# Interface mutations in a minibinder against an RNA polymerase sigma-70 factor

The target was an RNA polymerase sigma-70 factor from Odoribacteraceae.

Target sequence: MTDTGNHNIWVKQLIEGDEAAYKIFFKEYYQIFAHFAFKYVKDIDVAEDIVHDVILDLYSNKRDFTSLNKLKSFLYLSIKNRCFNYIEHENAKQNYLQASTLQQDEDYFLDAIIEEEVYFLMHKAINELPDQIQTIYELSLKGKSNEEIARVLNLSLDSVKSYKKRGKQILKEKLKGLICFLSVTL

Starting minibinder sequence: SPWLDLLDETYRRAMRRAKPEDRPLIRQVYELAAKFIRKQARLDTPESRRRARRMYDVAATLMLMLAM

Predicted complex (target, then binder):
Amino acid sequence: MTDTGNHNIWVKQLIEGDEAAYKIFFKEYYQIFAHFAFKYVKDIDVAEDIVHDVILDLYSNKRDFTSLNKLKSFLYLSIKNRCFNYIEHENAKQNYLQASTLQQDEDYFLDAIIEEEVYFLMHKAINELPDQIQTIYELSLKGKSNEEIARVLNLSLDSVKSYKKRGKQILKEKLKGLICFLSVTL
Amino acid sequence: SPWLDLLDETYRRAMRRAKPEDRPLIRQVYELAAKFIRKQARLDTPESRRRARRMYDVAATLMLMLAM
Repeated sequence: MTDTGNHNIWVKQLIEGDEAAYKIFFKEYYQIFAHFAFKYVKDIDVAEDIVHDVILDLYSNKRDFTSLNKLKSFLYLSIKNRCFNYIEHENAKQNYLQASTLQQDEDYFLDAIIEEEVYFLMHKAINELPDQIQTIYELSLKGKSNEEIARVLNLSLDSVKSYKKRGKQILKEKLKGLICFLSVTL
Repeated sequence: SPWLDLLDETYRRAMRRAKPEDRPLIRQVYELAAKFIRKQARLDTPESRRRARRMYDVAATLMLMLAM
């Protein structure tokens, strides 16, 4: 069980089906799920309808999840299944193009989940850094030295180093969830 | 796989710069990413190559940030 500060209360409420917790979770995840569905159905309106149907189904059919990762896996699987039902309905004319993909569906499905979650969790961790720390990290990743960063941002060299140290501590804490996810799924 | 070679290069760079206390986490990121990228290289489809690239992008970014 990963613990990241105040997350334990929200995770428990979420896996127990609390409506307020679902609302907060889907505020973060709605676009991720829509993007995932869009990869399959190639139509944003259909993708959003599928995500809405999965959300409604979750509310209507209470489930006990043992972890956030189990809930996420259930939601991704539900979305995938609805995407495939849509594709099959369309596939009276298209199914011969993807026959080999269907045979490897379980491997491609898991790998697609890993791709989306890893990208989402990395971006979430970076976006949750304080703004000044984000800017310093962006410049450093572009190859700027601490001295160049200090000059560009009108900061002392010691301030840049201090911001980097604080950012690393925050990043380590937030990456616990990503590492846990990868360890379980790989 | 070019993404595995790039990951290895980035890992060596990050480990040289990292403080000793950060190295175990950097290694863990590297090992998990490498495992995924090797799986994608075996599949060798346009989709698996994209997944390898994106995993490399994520893992390289994280290793370099942890090495700061």

All structures were computational predictions, and each outcome was calculated from the modelled interface rather than measured.

## Helix 2 beside target K172 and I179

The first variant introduced L25M into helix 2 of the binder, where leucine only grazed target K172 and I179. The mutation was predicted to stabilize the complex, and this variant became the template, the best design so far and the background for further mutations. Methionine rested against both target residues, probably because its longer, flexible side chain could span a gap that leucine left open. Elsewhere, binder L66 gained contact with target L171, while binder L32 lost contact with target I179.

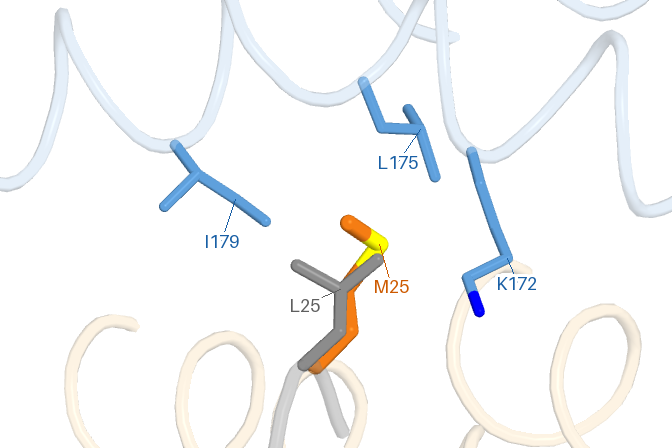
L25M beside target K172, L175 and I179, with the old side chain in gray, the new one in orange and target residues in blue. Throughout, dashed lines are the polar contacts of just the one model drawn; the text counts only contacts that most of the models share.

## Helix 3 along target E115 to M122

R50A shortened a helix 3 arginine that formed a salt bridge with target E115 but also lay near the positive charge of target K39. The modelled interaction became much weaker than the template's. Alanine made no persistent contact, and binder R51, M55 and L66 lost their packing against target E115, V118 and L171, respectively. The salt bridge, and perhaps the support it gave to neighboring contacts, appeared to outweigh any repulsion from the lysine.

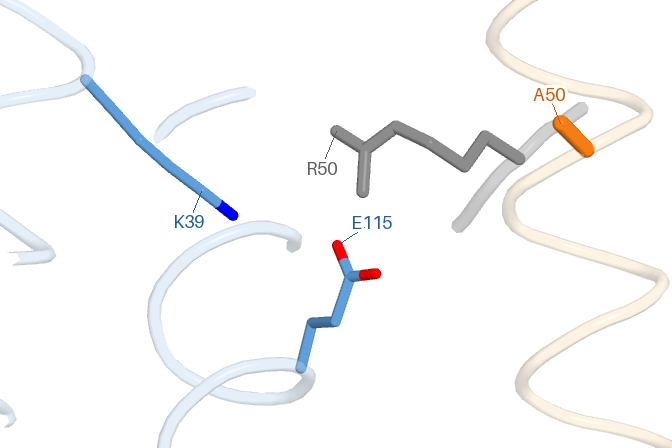
R50A with target K39 and E115.

Further along the helix, M55R placed a charged side chain where methionine had lain against target V118. This variant underperformed the template in silico by a wide margin. Arginine kept the V118 contact and hydrogen-bonded to the backbone of target E115. Although some packing was gained elsewhere, binder F36 traded target D111 and I114 for E115, and binder K35 lost its hydrogen bond to the backbone of target L186. Accommodating a bulky, charged group beside a hydrophobic surface may have cost more than the new hydrogen bond returned.

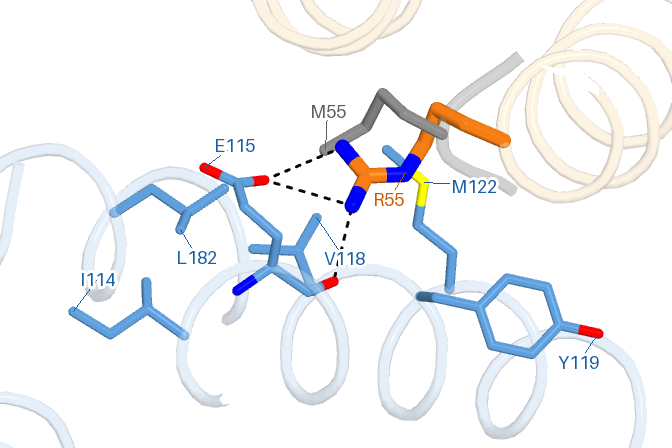
M55R among target I114, E115, V118, Y119, M122 and L182.

Binder V58 sat against target V118, Y119 and M122, and V58I enlarged it by a single carbon. The change was predicted to destabilize the complex. Isoleucine retained Y119 and M122 but lost V118, and the salt bridge from binder R50 to target E115 disappeared, although binder L32 regained target I179. The site probably fitted valine closely enough that a little extra bulk disturbed the seating of the helix.

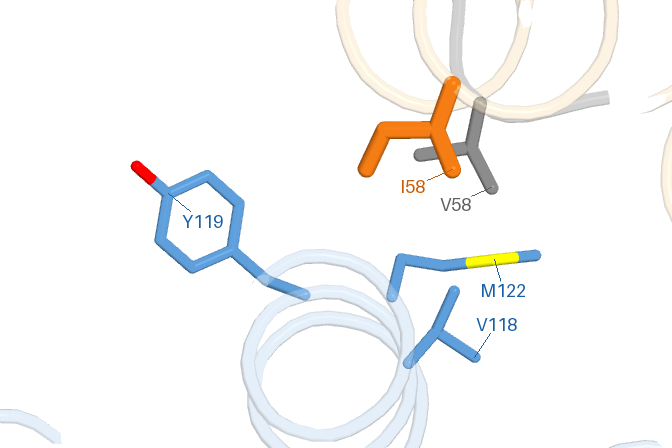
V58I against target V118, Y119 and M122.

## Hydrophobic contacts of helix 2 and the C-terminus

In helix 2, L32M replaced a leucine that touched target L182 and L186. The result was a weaker modelled interaction. Methionine kept both partners and also reached target M122 and I179, while binder M25 gained target L175 and K176. However, as with M55R, binder F36 exchanged target D111 and I114 for E115, and binder K35 lost its hydrogen bond to the target backbone. The shared pattern suggested that added packing did not compensate for disturbing this end of helix 2.

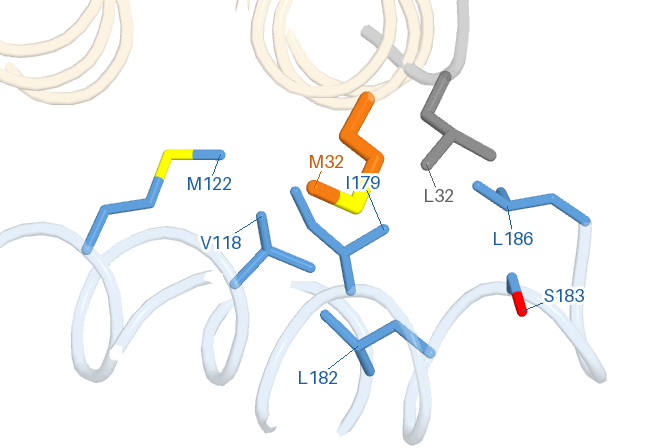
L32M with target M122, I179, L182 and L186 among the surrounding residues.

The next variant altered binder F36 itself, with F36W enlarging the ring that lay against target D111, I114 and L186. It underperformed in silico, so the template still carried L25M alone. Tryptophan touched the same residues as phenylalanine, and the contacts therefore offered no explanation.

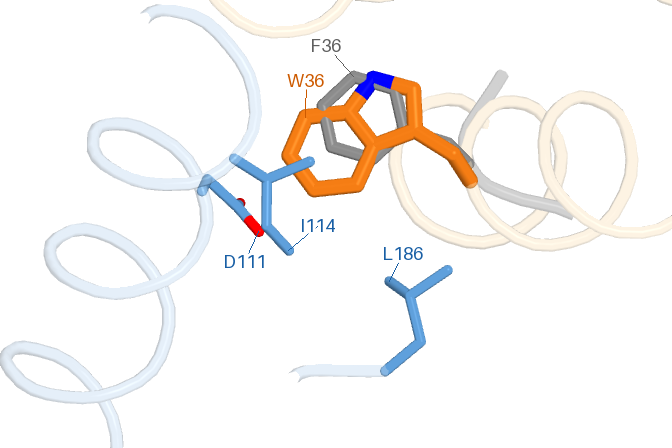
F36W beside target D111, I114 and L186.

At the binder's C-terminus, M68Q substituted a polar amide for a methionine in contact with target Y137, S140, L141 and K164. The complex was predicted to be less stable. Glutamine stayed against Y137 and formed hydrogen bonds with S140 and K164, but it no longer touched L141. Hydrogen bonds near a protein surface compete with water, which may be why they failed to make up for the lost hydrophobic packing.

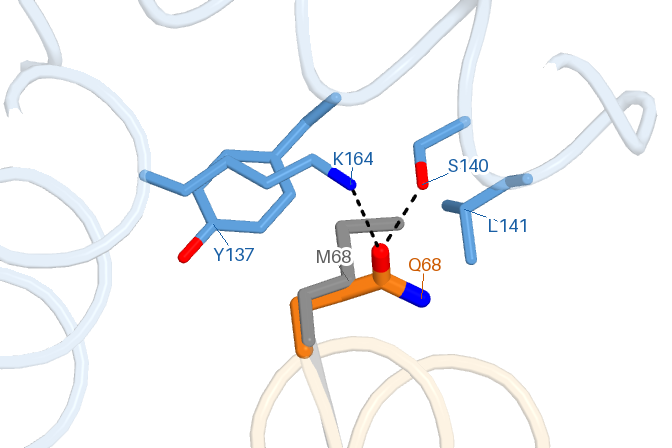
M68Q with target Y137, S140, L141 and K164.

## The two ends of helix 3

E47S removed a negative charge near the start of helix 3, where glutamate made only glancing contact with target Y108. The modelled interaction was essentially unchanged, and the mutation was not retained. Serine had no lasting partner on the target, consistent with a peripheral position. Binder L66 also lost contact with target L171, at no evident cost.

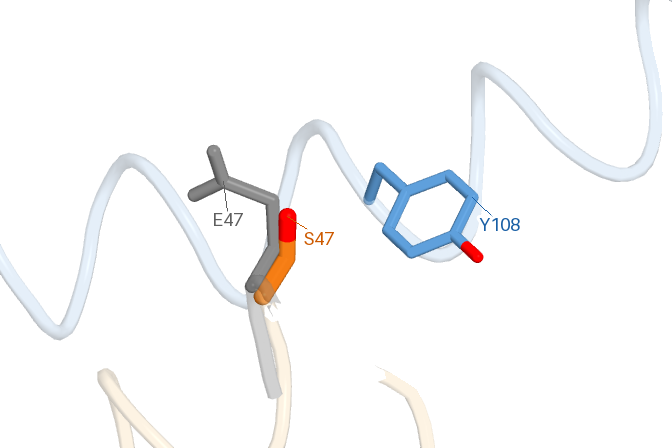
E47S near target Y108.

R50G deleted the side chain of the binder arginine that paired with target E115 and approached target K39. This mutation was predicted to destabilize the complex, though less severely than R50A. Glycine likewise made no steady contact, but this time the neighboring contacts survived, which may account for the milder effect. Taken together, the two variants pointed to the missing salt bridge as their common defect.

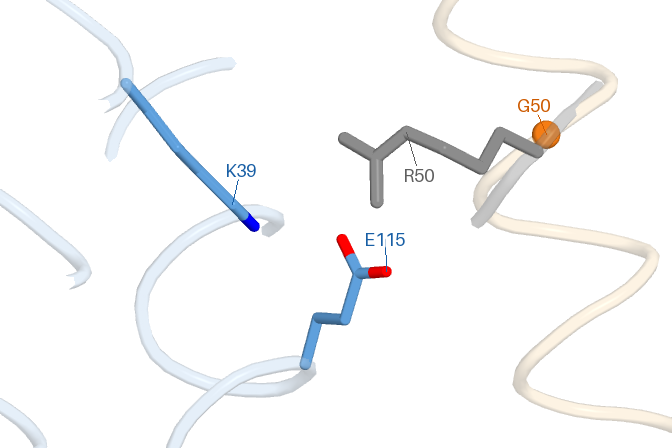
R50G with target K39 and E115.

Toward the other end of the helix, M65V shortened a methionine nestled among target I126, Y137, L141 and L171. The modelled interaction weakened. Valine no longer reached I126, although it kept the other partners, and binder L66 lost target L171. The smaller side chain may have filled this hydrophobic site less completely, but the variant did not establish that either lost contact was responsible.

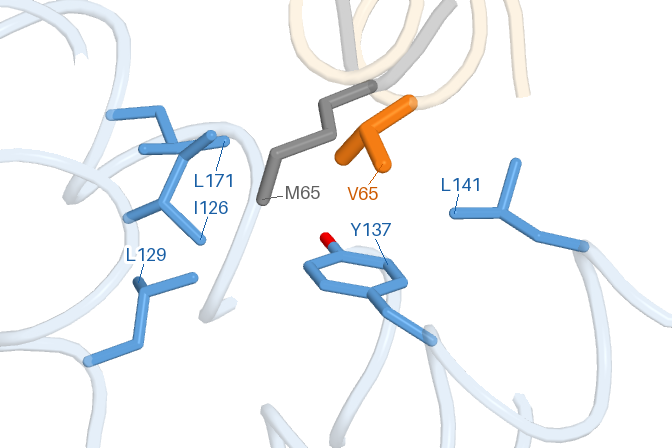
M65V among target I126, L129, Y137, L141 and L171.

## The target surface from L175 to I179

V29F introduced an aromatic ring into helix 2, where valine had touched only target I179. The variant outperformed the template in silico and replaced it, so L25M and V29F were both carried forward. Phenylalanine kept I179 and extended to target L175 and L178, probably covering hydrophobic surface that valine was too short to reach. In addition, binder K39 gained packing against target D107, binder R50 no longer lay close to target K39, and binder L66 lost target L171.

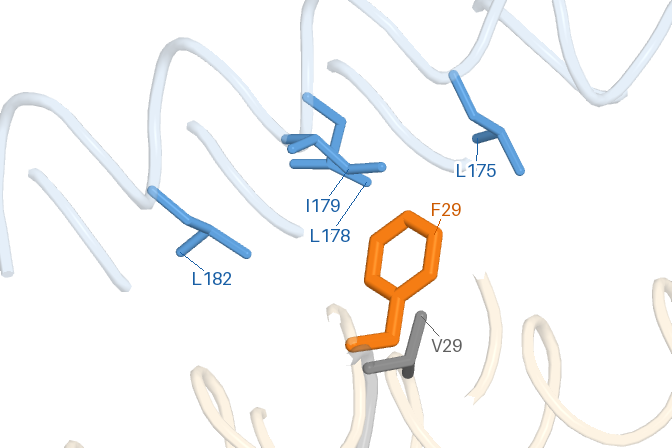
V29F beside target L175, L178, I179 and L182.

## Charged side chains on helices 2 and 3

R54D reversed the charge of a helix 3 arginine that lay along target E115 and Y119 and formed a salt bridge with E115. Relative to the new template, it was predicted to destabilize the complex. Aspartate still touched both residues, and both it and binder D57 hydrogen-bonded to target Y119. However, attraction to target E115 had given way to a pairing of negative charges, which likely outweighed those hydrogen bonds.

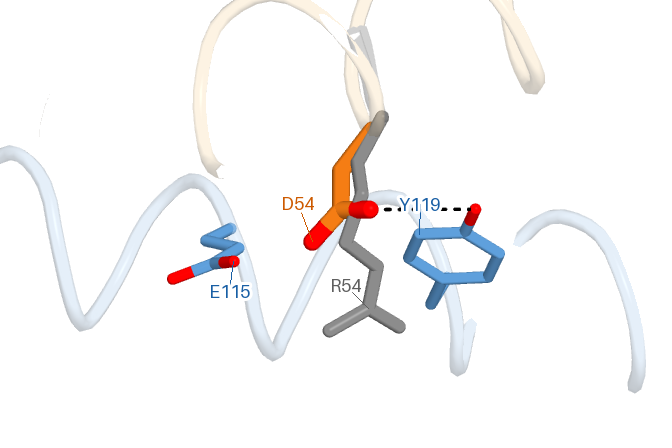
R54D with target E115 and Y119.

In helix 2, K39R exchanged one basic residue for another at a position where the binder's lysine packed against, and formed salt bridges with, target D107 and D111. Predicted stability stayed about the same, and the template kept its lysine. Arginine held only the salt bridge to D111, suggesting that a positive charge near that aspartate mattered more than the contact with D107.

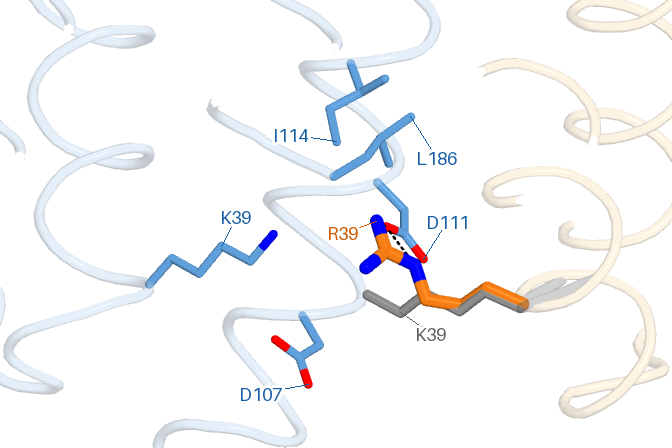
Binder mutation K39R with target K39, D107, D111, I114 and L186.

One turn earlier, K35I put a branched hydrophobic residue in place of a lysine that leaned on target L186. The variant performed on a par with the template in silico and was not adopted. Isoleucine only brushed L186, so neither the charge nor that packing appeared to contribute much in this background.

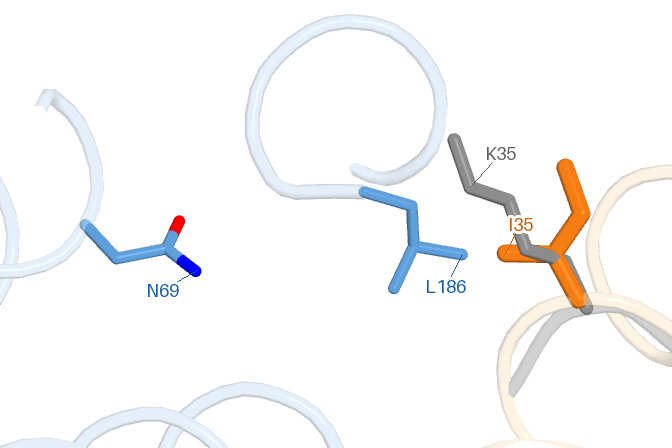
K35I with target N69 and L186.

## The site around target I126 and L141

M65I placed isoleucine where the binder's methionine contacted target I126, Y137, L141 and L171. The modelled interaction became neither appreciably stronger nor weaker, and methionine was kept. Isoleucine lost I126 and retained the other partners, just as valine had, so the loss of I126 was unlikely by itself to explain the M65V result. Hydrophobic volume was a more plausible distinction, although the two mutations were made on different templates.

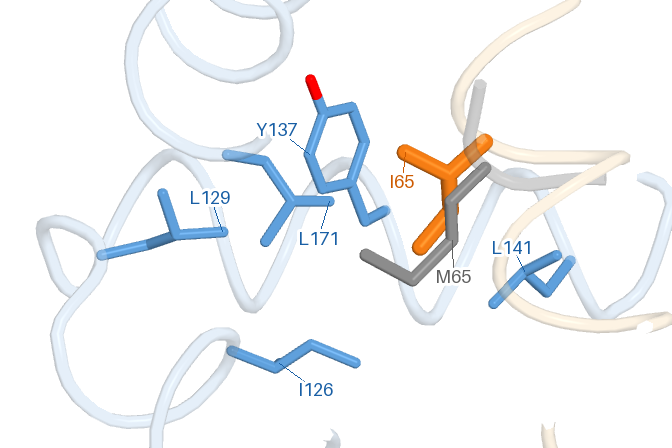
M65I among target I126, L129, Y137, L141 and L171.

## The interface as a whole

The best design combined L25M and V29F. It far outperformed the starting minibinder in silico, and its interface was predicted with confidence.

Final sequence: SPWLDLLDETYRRAMRRAKPEDRPMIRQFYELAAKFIRKQARLDTPESRRRARRMYDVAATLMLMLAM

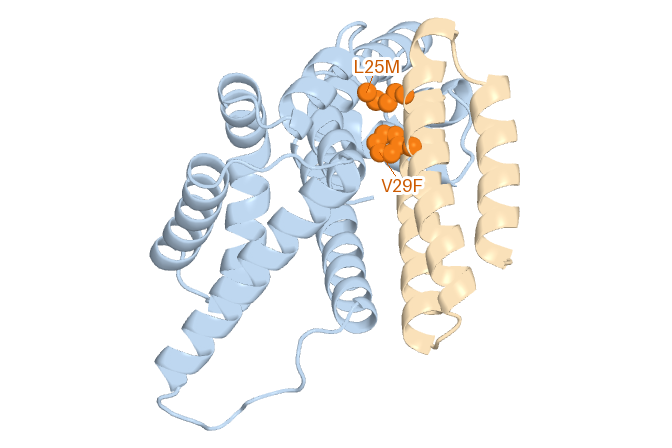
The final complex, with the target in pale blue, the binder in pale orange and the side chains introduced by L25M and V29F as orange spheres.

The predictions favored a binder that covered the target's hydrophobic surface with closely fitted side chains. Both gains came from longer reach on helix 2, with methionine at position 25 meeting target K172 and I179, and phenylalanine at 29 meeting target L175, L178 and I179. Elsewhere, the original residues fared better than the alternatives tried: binder L32 against target L182 and L186, binder F36 against target D111, I114 and L186, binder M55 and V58 around target V118, and binder M68 against target Y137 and L141. Binder position 65 accepted methionine or isoleucine, whereas valine appeared too small.

The predictions also favored positive charge opposite the target's acidic stretch, namely arginine at binder positions 50 and 54 for target E115, and lysine or arginine at 39 for target D111. Binder D22 formed salt bridges with target K168 and K172, but its contribution was not tested. Binder positions 35 and 47 tolerated the mutations made there.

The changes to avoid, according to the models, were removing or reversing the charges facing target E115, placing charged or polar groups at binder positions 55 and 68, and adding bulk at 36 or 58. New contacts alone were a poor guide, since several variants gained hydrogen bonds or packing while giving up existing interactions and were predicted to bind more weakly.